# Mutations in a minibinder against a Deinococcus rhodanese domain-containing protein

The target is a rhodanese domain-containing protein from Deinococcus.

Target sequence: MSTPDPQSPAVPPSAPGPGLPDASALLVDLRPAPLRAAVPLPALPNRVVTLTLDVIEDGGHGLTAGAGEVVVLCERGVRSTLAARLLRADGVNASAYPGGVPALLRALP

Starting binder sequence: SLEKSKDVLRDILGIVLEEPLSADVIIILGQFLLSRFYKRVGKARGGRGAPELQRQLNKHKAEVAARIRKAKTKEEAAQAITEVFNAAVKANN

The predicted pose of the binder on its target:
């Protein structure tokens, strides 16, 4: 029986996460109220607004290019990806946070 | 409008083809597209025919979910969304 090779763990290290959003970014939380209550956003300096994908798709979101950087959050980042594309079509500098609120929580120091 | 719904379809298909999504998530996206299309049809008709539109919506939501659950590839799931959406459009021309 040979000794284990210490240079090669079975699982590689996790890739670095996306980090925290810039402090000046507006956070848009797409999650419904029950999920927002069950898994609150962490204490961050960012302004936060709540919108739904329906409101964004209708163009009723009230955001413009003047909002600056906008980062969209949901449970996994998928609905946020669609929302960010829709917001960008309306001239908003929007992106989805990859992995959603769970990834944001993991990015906390 | 129909053009808005086609833009949303294009965005959804891009996401489905580019991201590693579970069937449940793909179903949510396809059903969102259909719900938004039928809302637009209902608004354009001033609320006339709402029970028939709801019945069509329920049928198409079930169909897209069933087809996506059976899809073996993301391309098959994307095709399911496209075909069910086109059927909904044709039924309401």
């Amino acid at each position: 029986m040979s000794t284990p090779d210490p240079q090669s763990p079975a699982v590689p290290p996790s890739a670095p996460g996306p980090g925290l959003p810039d402090a000046s970014a507006l956070l848009v939380d797409l999650r419904p109220a029950p999920l927002r209550a069950a898994v609150p956003l962490p204490a961050l300096p960012n302004r936060v607004v709540t919108l739904t994908l329906d409101v964004i798709e209708d163009g009723g979101h009230g955001l413009t290019a003047g909002a600056g950087e906008v980062v969209v959050l949901c449970e996994r980042g998928v609905r946020s990806t669609l929302a960010a594309r829709l917001l960008r079509a309306d001239g908003v500098n929007a992106s989805a946070y990859p992995g959603g609120v769970p990834a944001l929580l993991r990015a906390l120091p | 409008s129909l053009e808005k719904s086609k833009d949303v379809l294009r965005d959804i298909l891009g996401i489905v083809l580019e991201e590693p999504l579970s069937a449940d998530v793909i179903i949510i996206l396809g059903q969102f597209l259909l719900s938004r299309f039928y809302k637009r049809v209902g608004k354009a008709r001033g609320g006339r025919g709402a029970p028939e539109l709801q019945r069509q919506l329920n049928k198409h939501k079930a169909e897209v979910a069933a087809r996506i659950r059976k899809a073996k590839t993301k391309e098959e799931a994307a095709q399911a969304i496209t075909e069910v959406f086109n059927a909904a459009v044709k039924a309401n021309n």

All structures and binding effects described here are computed, not measured.

## Trial 1: F32I

Phe32, in the binder's second helix, rests against Leu53, Glu57 and Leu82 of the target. The predicted affinity conferred by F32I trails that of the starting sequence, which remains the working design.

The variant cannot be placed reliably on the target, so its contacts are unknown. Isoleucine is hydrophobic too, but it is smaller and branches close to the backbone, and it probably cannot cover the surface that the ring spans.

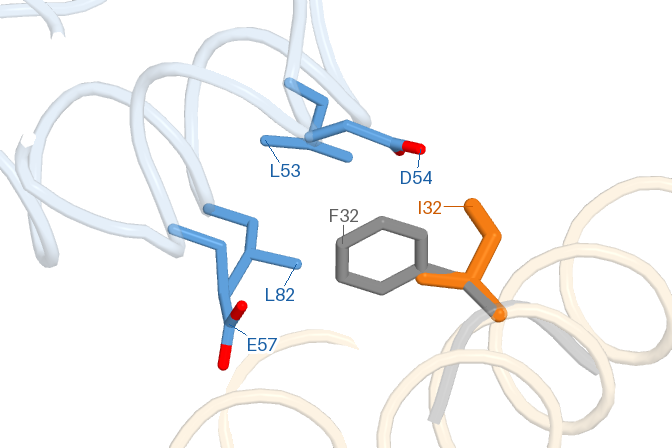
F32I, overlaid on the earlier design's pose, with the old side chain in gray, the new one in orange, and target residues Leu53, Asp54, Glu57 and Leu82 in blue. Each close-up shows one of several predicted models, with close polar atoms joined by dashes; the text counts only contacts that most of the models share.

## Trial 2: F32N

This mutation puts a small amide in place of the same ring, next to the target's Leu53, Glu57 and Leu82. Against the target, the F32N variant is predicted to perform far worse than the working design, and Phe32 stays.

No dependable bound structure emerges. Asparagine gives up nonpolar character as well as size, which may explain why it costs more than isoleucine beside the target's leucines.

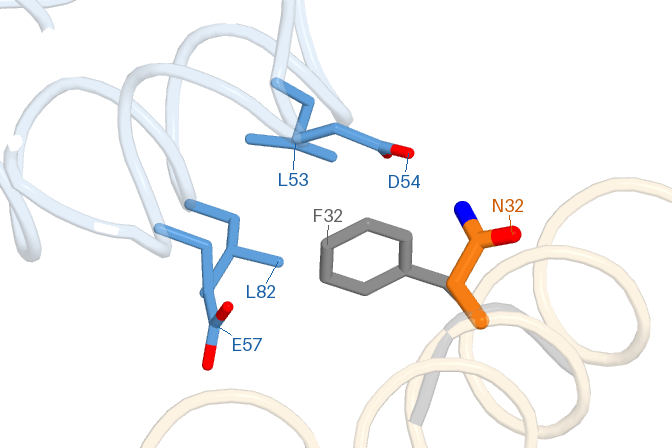
F32N, superimposed on the earlier design's pose, with target residues Leu53, Asp54, Glu57 and Leu82.

## Trial 3: R36Q

Arg36, one turn along the binder's second helix, lies against the target's Asp54 and forms salt bridges with Asp54, Glu57 and Asp58. The R36Q mutation is predicted to hurt binding severely and is not kept.

The modelled complex is too uncertain to show new contacts. Glutamine can donate hydrogen bonds but has no charge, so it is probably a poor substitute amid clustered carboxylates.

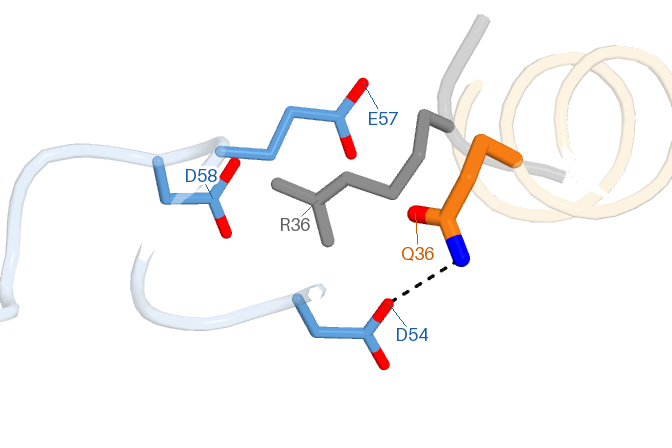
R36Q beside target residues Asp54, Glu57 and Asp58.

## Trial 4: R40E

Another turn along, the binder's Arg40 forms a salt bridge with the target's Glu57. Within the binder, the R40E mutation greatly decreases computed affinity for the target, so the arginine is retained.

Where the variant would sit is unclear. A likely cause of the loss is that reversing the charge turns attraction to the target's acidic patch into repulsion.

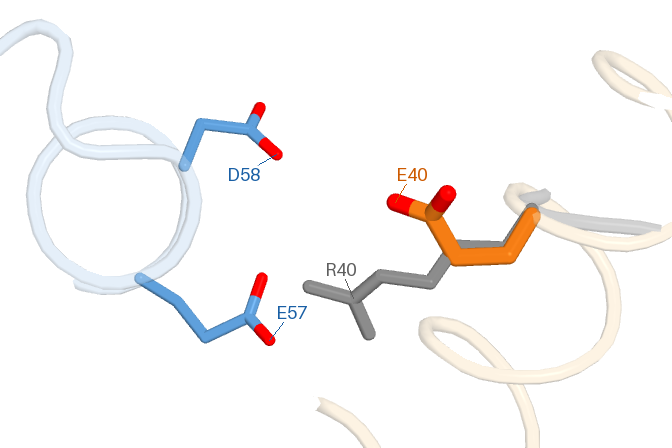
R40E, overlaid on the earlier design's pose, with target residues Glu57 and Asp58.

## Trial 5: I28F

Ile28, in the binder's second helix, makes no consistent contact with the target. The predicted effect of I28F on binding is positive, and the variant becomes the working design.

Phe28 lies against the target's Leu53 and Arg79. The longer side chain appears to cross a gap that isoleucine leaves open, extending the nonpolar surface beside the binder's Phe32. A flat ring suits both a leucine and the extended side chain of an arginine.

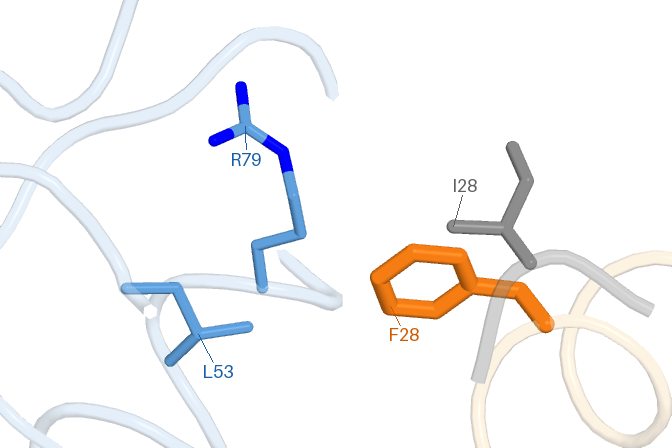
I28F with target residues Leu53 and Arg79.

## Trial 6: E18R

Glu18, in the binder's first helix, makes a salt bridge with the target's Arg85. Modelled binding strength for the E18R variant seems lower than for the working design, which keeps Glu18.

The new arginine sits close to the target's Arg85. Like charges now occupy the place of an ion pair, which plausibly accounts for the decline.

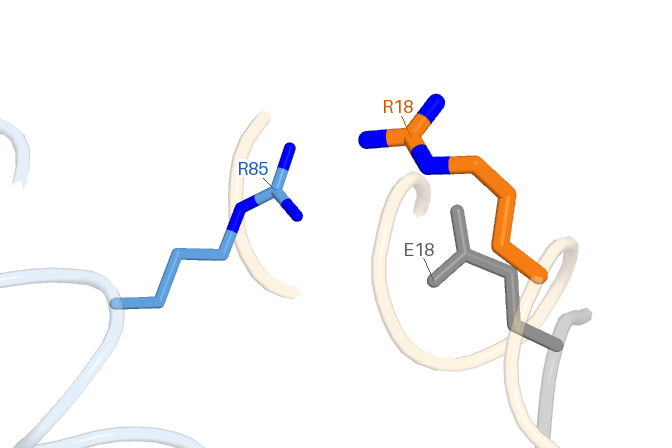
E18R near target residue Arg85.

## Trial 7: V25L

Val25, in the binder's second helix, touches the target's Val78. The predicted affinity conferred by V25L roughly equals that of the working design, and the mutation is not carried forward.

Leu25 meets the same target valine and finds no new partner. Its extra carbon apparently adds little useful packing.

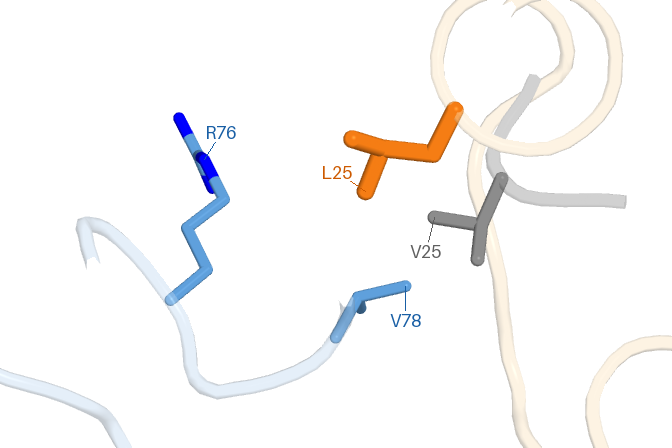
V25L with target residues Arg76 and Val78.

## Trial 8: R36P

Proline replaces the binder's Arg36, which in the working design leans on the target's Asp54 and Glu57 and pairs its charge with these and Asp58. Against the target, the R36P variant performs far worse in the prediction, and it is set aside.

No trustworthy pose is obtained. Proline removes the positive charge, and because it lacks a backbone amide hydrogen, it may also distort the helix that carries the binder's Phe32 and Arg40.

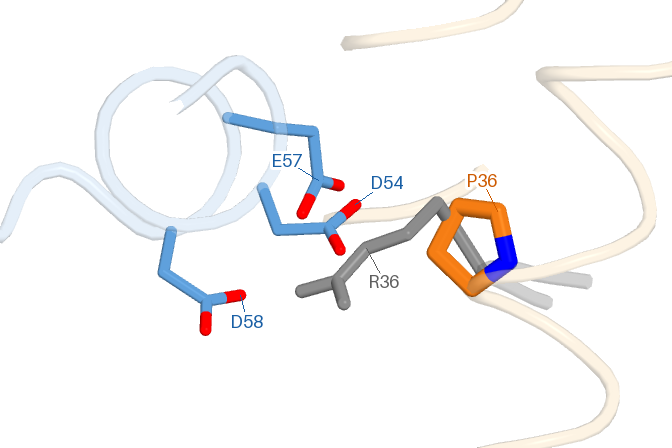
R36P with target residues Asp54, Glu57 and Asp58.

## Trial 9: V8H

Val8, in the binder's first helix, sits against the target's Glu57. The V8H mutation is expected to hurt binding badly, so the working design is unchanged.

With the variant's placement uncertain, contacts cannot explain the result. One possibility is that the imidazole ring is too bulky for the space that valine occupies.

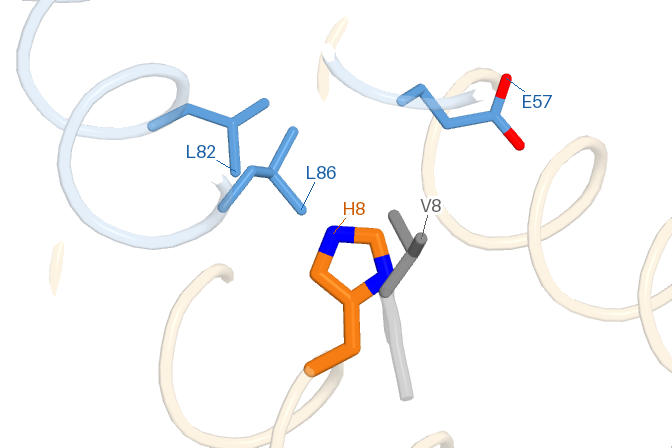
V8H with target residues Glu57, Leu82 and Leu86.

## Trial 10: R36H

Histidine takes the place of the binder's Arg36, the salt-bridge partner of the target's Asp54, Glu57 and Asp58. The R36H mutation sharply decreases the binder's predicted affinity for the target and is dropped.

The calculation settles on no convincing complex. Histidine is shorter than arginine and mostly uncharged at neutral pH, so it probably lacks both the reach and the charge for this patch.

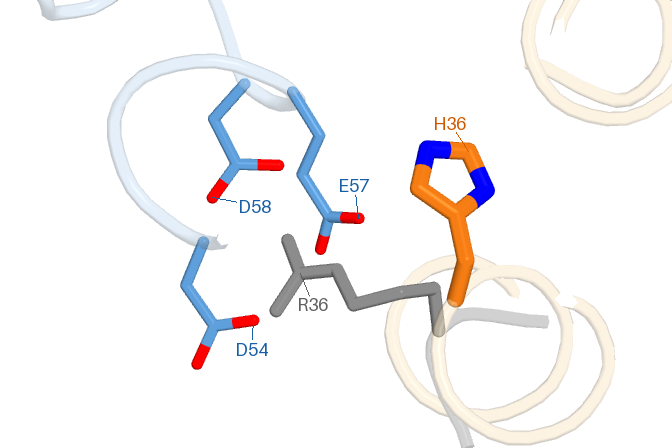
R36H near target residues Asp54, Glu57 and Asp58.

## Trial 11: F32T

In the working design, the binder's Phe32 contacts Leu53, Asp54, Glu57 and Leu82 of the target. The computed effect of F32T on binding is strongly negative, and phenylalanine is retained.

No contacts can be assigned with confidence. Threonine, like asparagine, is small and polar, and presumably leaves the target's leucines poorly covered. The binder's Phe28 does not appear to make up for the missing ring.

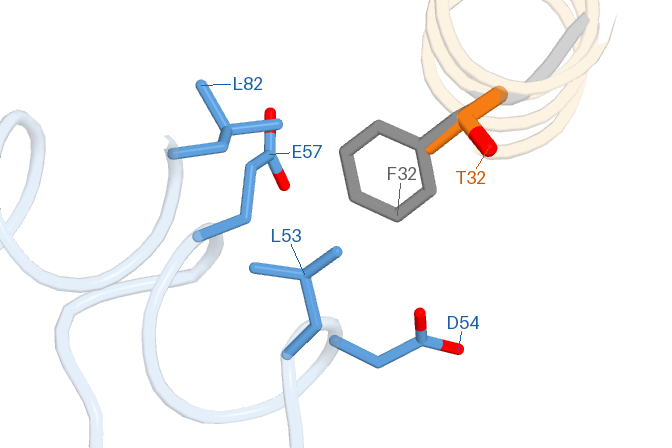
F32T, superimposed on the earlier design's pose, with target residues Leu53, Asp54, Glu57 and Leu82.

## Trial 12: D11I

Asp11, in the binder's first helix, rests against the target's Arg85. Predicted binding strength for the D11I variant is far higher than for the working design, and the mutation is carried forward alongside I28F.

Ile11 keeps the contact with Arg85 and also reaches the target's Leu86. Elsewhere, the binder's Glu19 gains a salt bridge to Arg85, while at the target's Leu82, binder residue Leu29 comes into contact and Ile12 falls away.

Aspartate might seem the natural partner for arginine, but here it makes contact without a salt bridge. Isoleucine probably better matches the nonpolar surface of Leu86 and the hydrocarbon stem of Arg85, leaving the charged tip to the binder's glutamates.

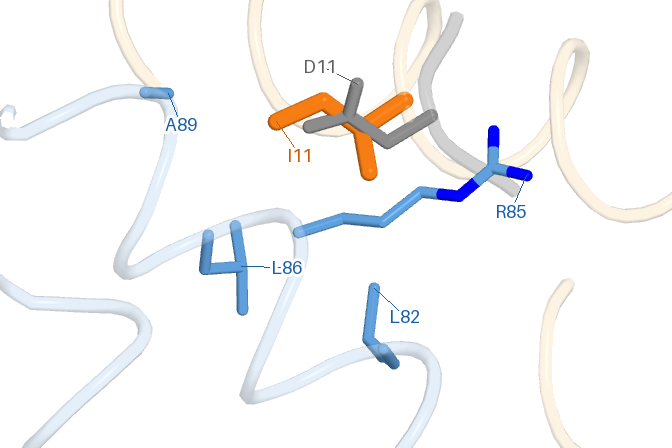
D11I with target residues Leu82, Arg85, Leu86 and Ala89.

## Trial 13: R36Y

This trial substitutes tyrosine for the binder's Arg36, which still bridges the target's Asp54, Glu57 and Asp58. The modelled affinity conferred by R36Y trails that of the working design by a wide margin, and Arg36 stays.

The variant has no well-defined position on the target. Tyrosine offers length and a hydroxyl group, but these seem unable to stand in for a positive charge.

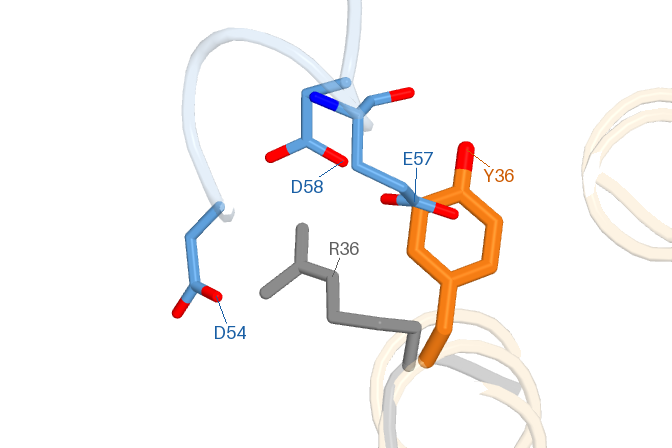
R36Y, overlaid on the earlier design's pose, with target residues Asp54, Glu57 and Asp58.

## Trial 14: I11D and R36F

I11D restores aspartate where the binder's Ile11 touches the target's Arg85 and Leu86, and R36F puts a nonpolar ring where Arg36 pairs with the target's Asp54, Glu57 and Asp58. Against the target, the double variant is predicted to perform far worse than the working design, and neither mutation is kept.

No reliable complex is available, and the loss cannot be divided between the mutations. Both may contribute, since one undoes a favorable substitution and the other removes a charge facing the acidic patch.

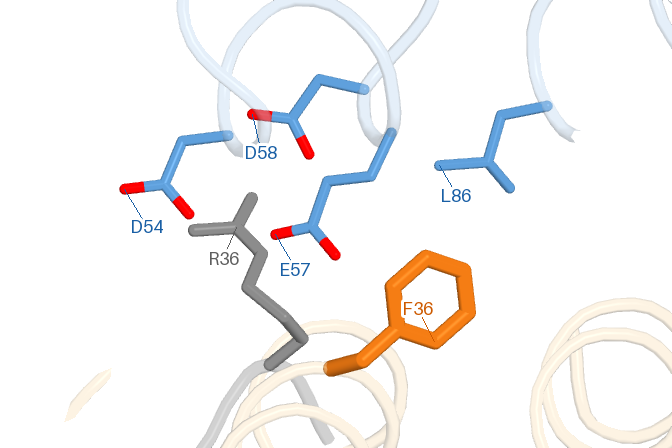
R36F with target residues Asp54, Glu57, Asp58 and Leu86.

## Trial 15: V8T and V25D

The binder's Val8, in the first helix, touches the target's Glu57, and its Val25, in the second, touches the target's Val78. Together, V8T and V25D are predicted to help binding, and both enter the working design.

Thr8 stays against Glu57 and adds a hydrogen bond to it, while Asp25 still meets Val78. Binder residues Lys4, Ile12 and Leu29 also gain contacts with the target's Asp58, Leu82 and Val78, respectively.

Unlike histidine, threonine supplies a polar group within roughly the shape of valine, which may be why it fits. Asp25 might benefit from the target's Arg76 and Arg79, although no salt bridge appears. Neither mutation is tested alone, so the gain belongs to the pair.

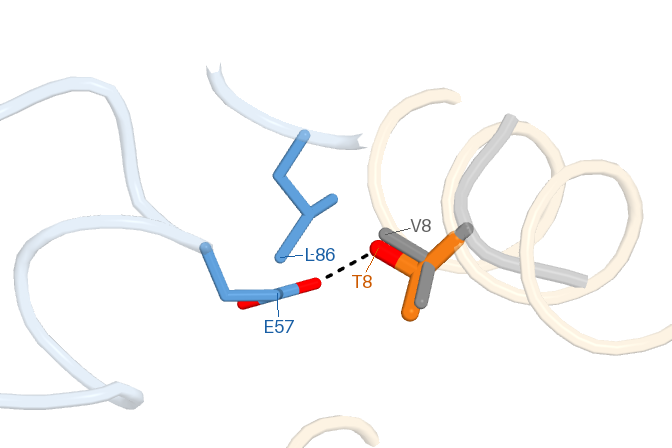
V8T with target residues Glu57 and Leu86.

## Trial 16: R40K

The binder's Arg40 now forms salt bridges with the target's Glu57 and Asp58. Within the binder, the R40K mutation does not appreciably alter predicted affinity, and the working design keeps arginine.

Lys40 holds the bridge to Glu57 but not the one to Asp58, and the binder's Lys4 gains packing against Glu57. Taken with R40E, this suggests that the sign of the charge matters more here than the group that carries it.

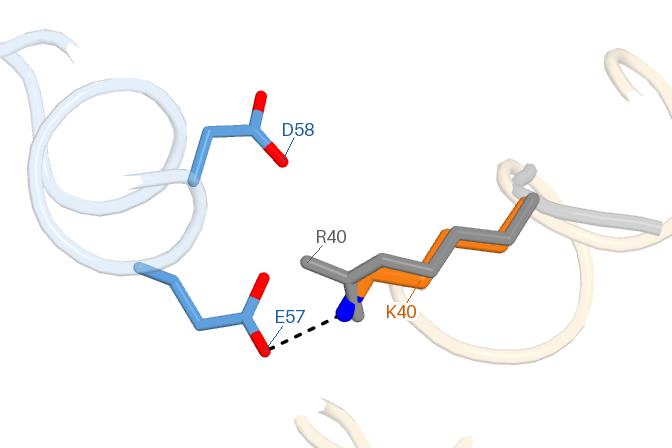
R40K beside target residues Glu57 and Asp58.

## The design with V8T, D11I, V25D and I28F

The best design of the series is the one from trial 15. It is predicted to bind far better than the starting sequence, and its interface is modelled with confidence.

Final binder sequence: SLEKSKDTLRIILGIVLEEPLSADDIIFLGQFLLSRFYKRVGKARGGRGAPELQRQLNKHKAEVAARIRKAKTKEEAAQAITEVFNAAVKANN

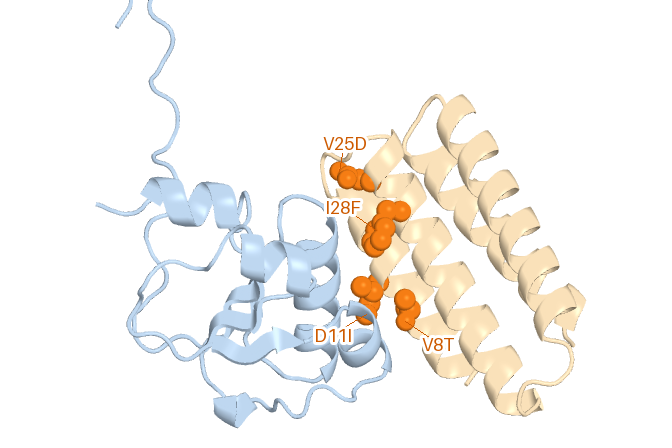
The whole final complex, with the target in pale blue, the binder in pale orange, and side chains that differ from the start as orange spheres.

## What the target wants from a binder

The predictions favor positive charge opposite the target's Asp54, Glu57 and Asp58. Binder position 36 does best with arginine: every replacement tried fares far worse, although lysine is untested. Position 40 accepts arginine or lysine. The binder's Lys4 and Lys39 also meet this patch in the final model, but neither is varied.

Across the target's Leu53, Val78, Leu82 and Leu86, the predictions favor nonpolar side chains with enough reach: phenylalanine at binder positions 28 and 32, and isoleucine at 11. The binder's Ile12, Ile15 and Leu29, also unvaried, complete this surface. The target's Arg85 is best served by nonpolar packing together with negative charge, the latter from the binder's Glu18 and Glu19.

Binder position 8 appears to need a compact side chain. Threonine there is favored in combination with aspartate at 25, a tolerant position that also accepts valine or leucine.

The predictions disfavor smaller and especially polar residues at binder position 32, loss of charge at 36, reversal of charge at 18 or 40, a return to aspartate at 11, and a bulky histidine at 8.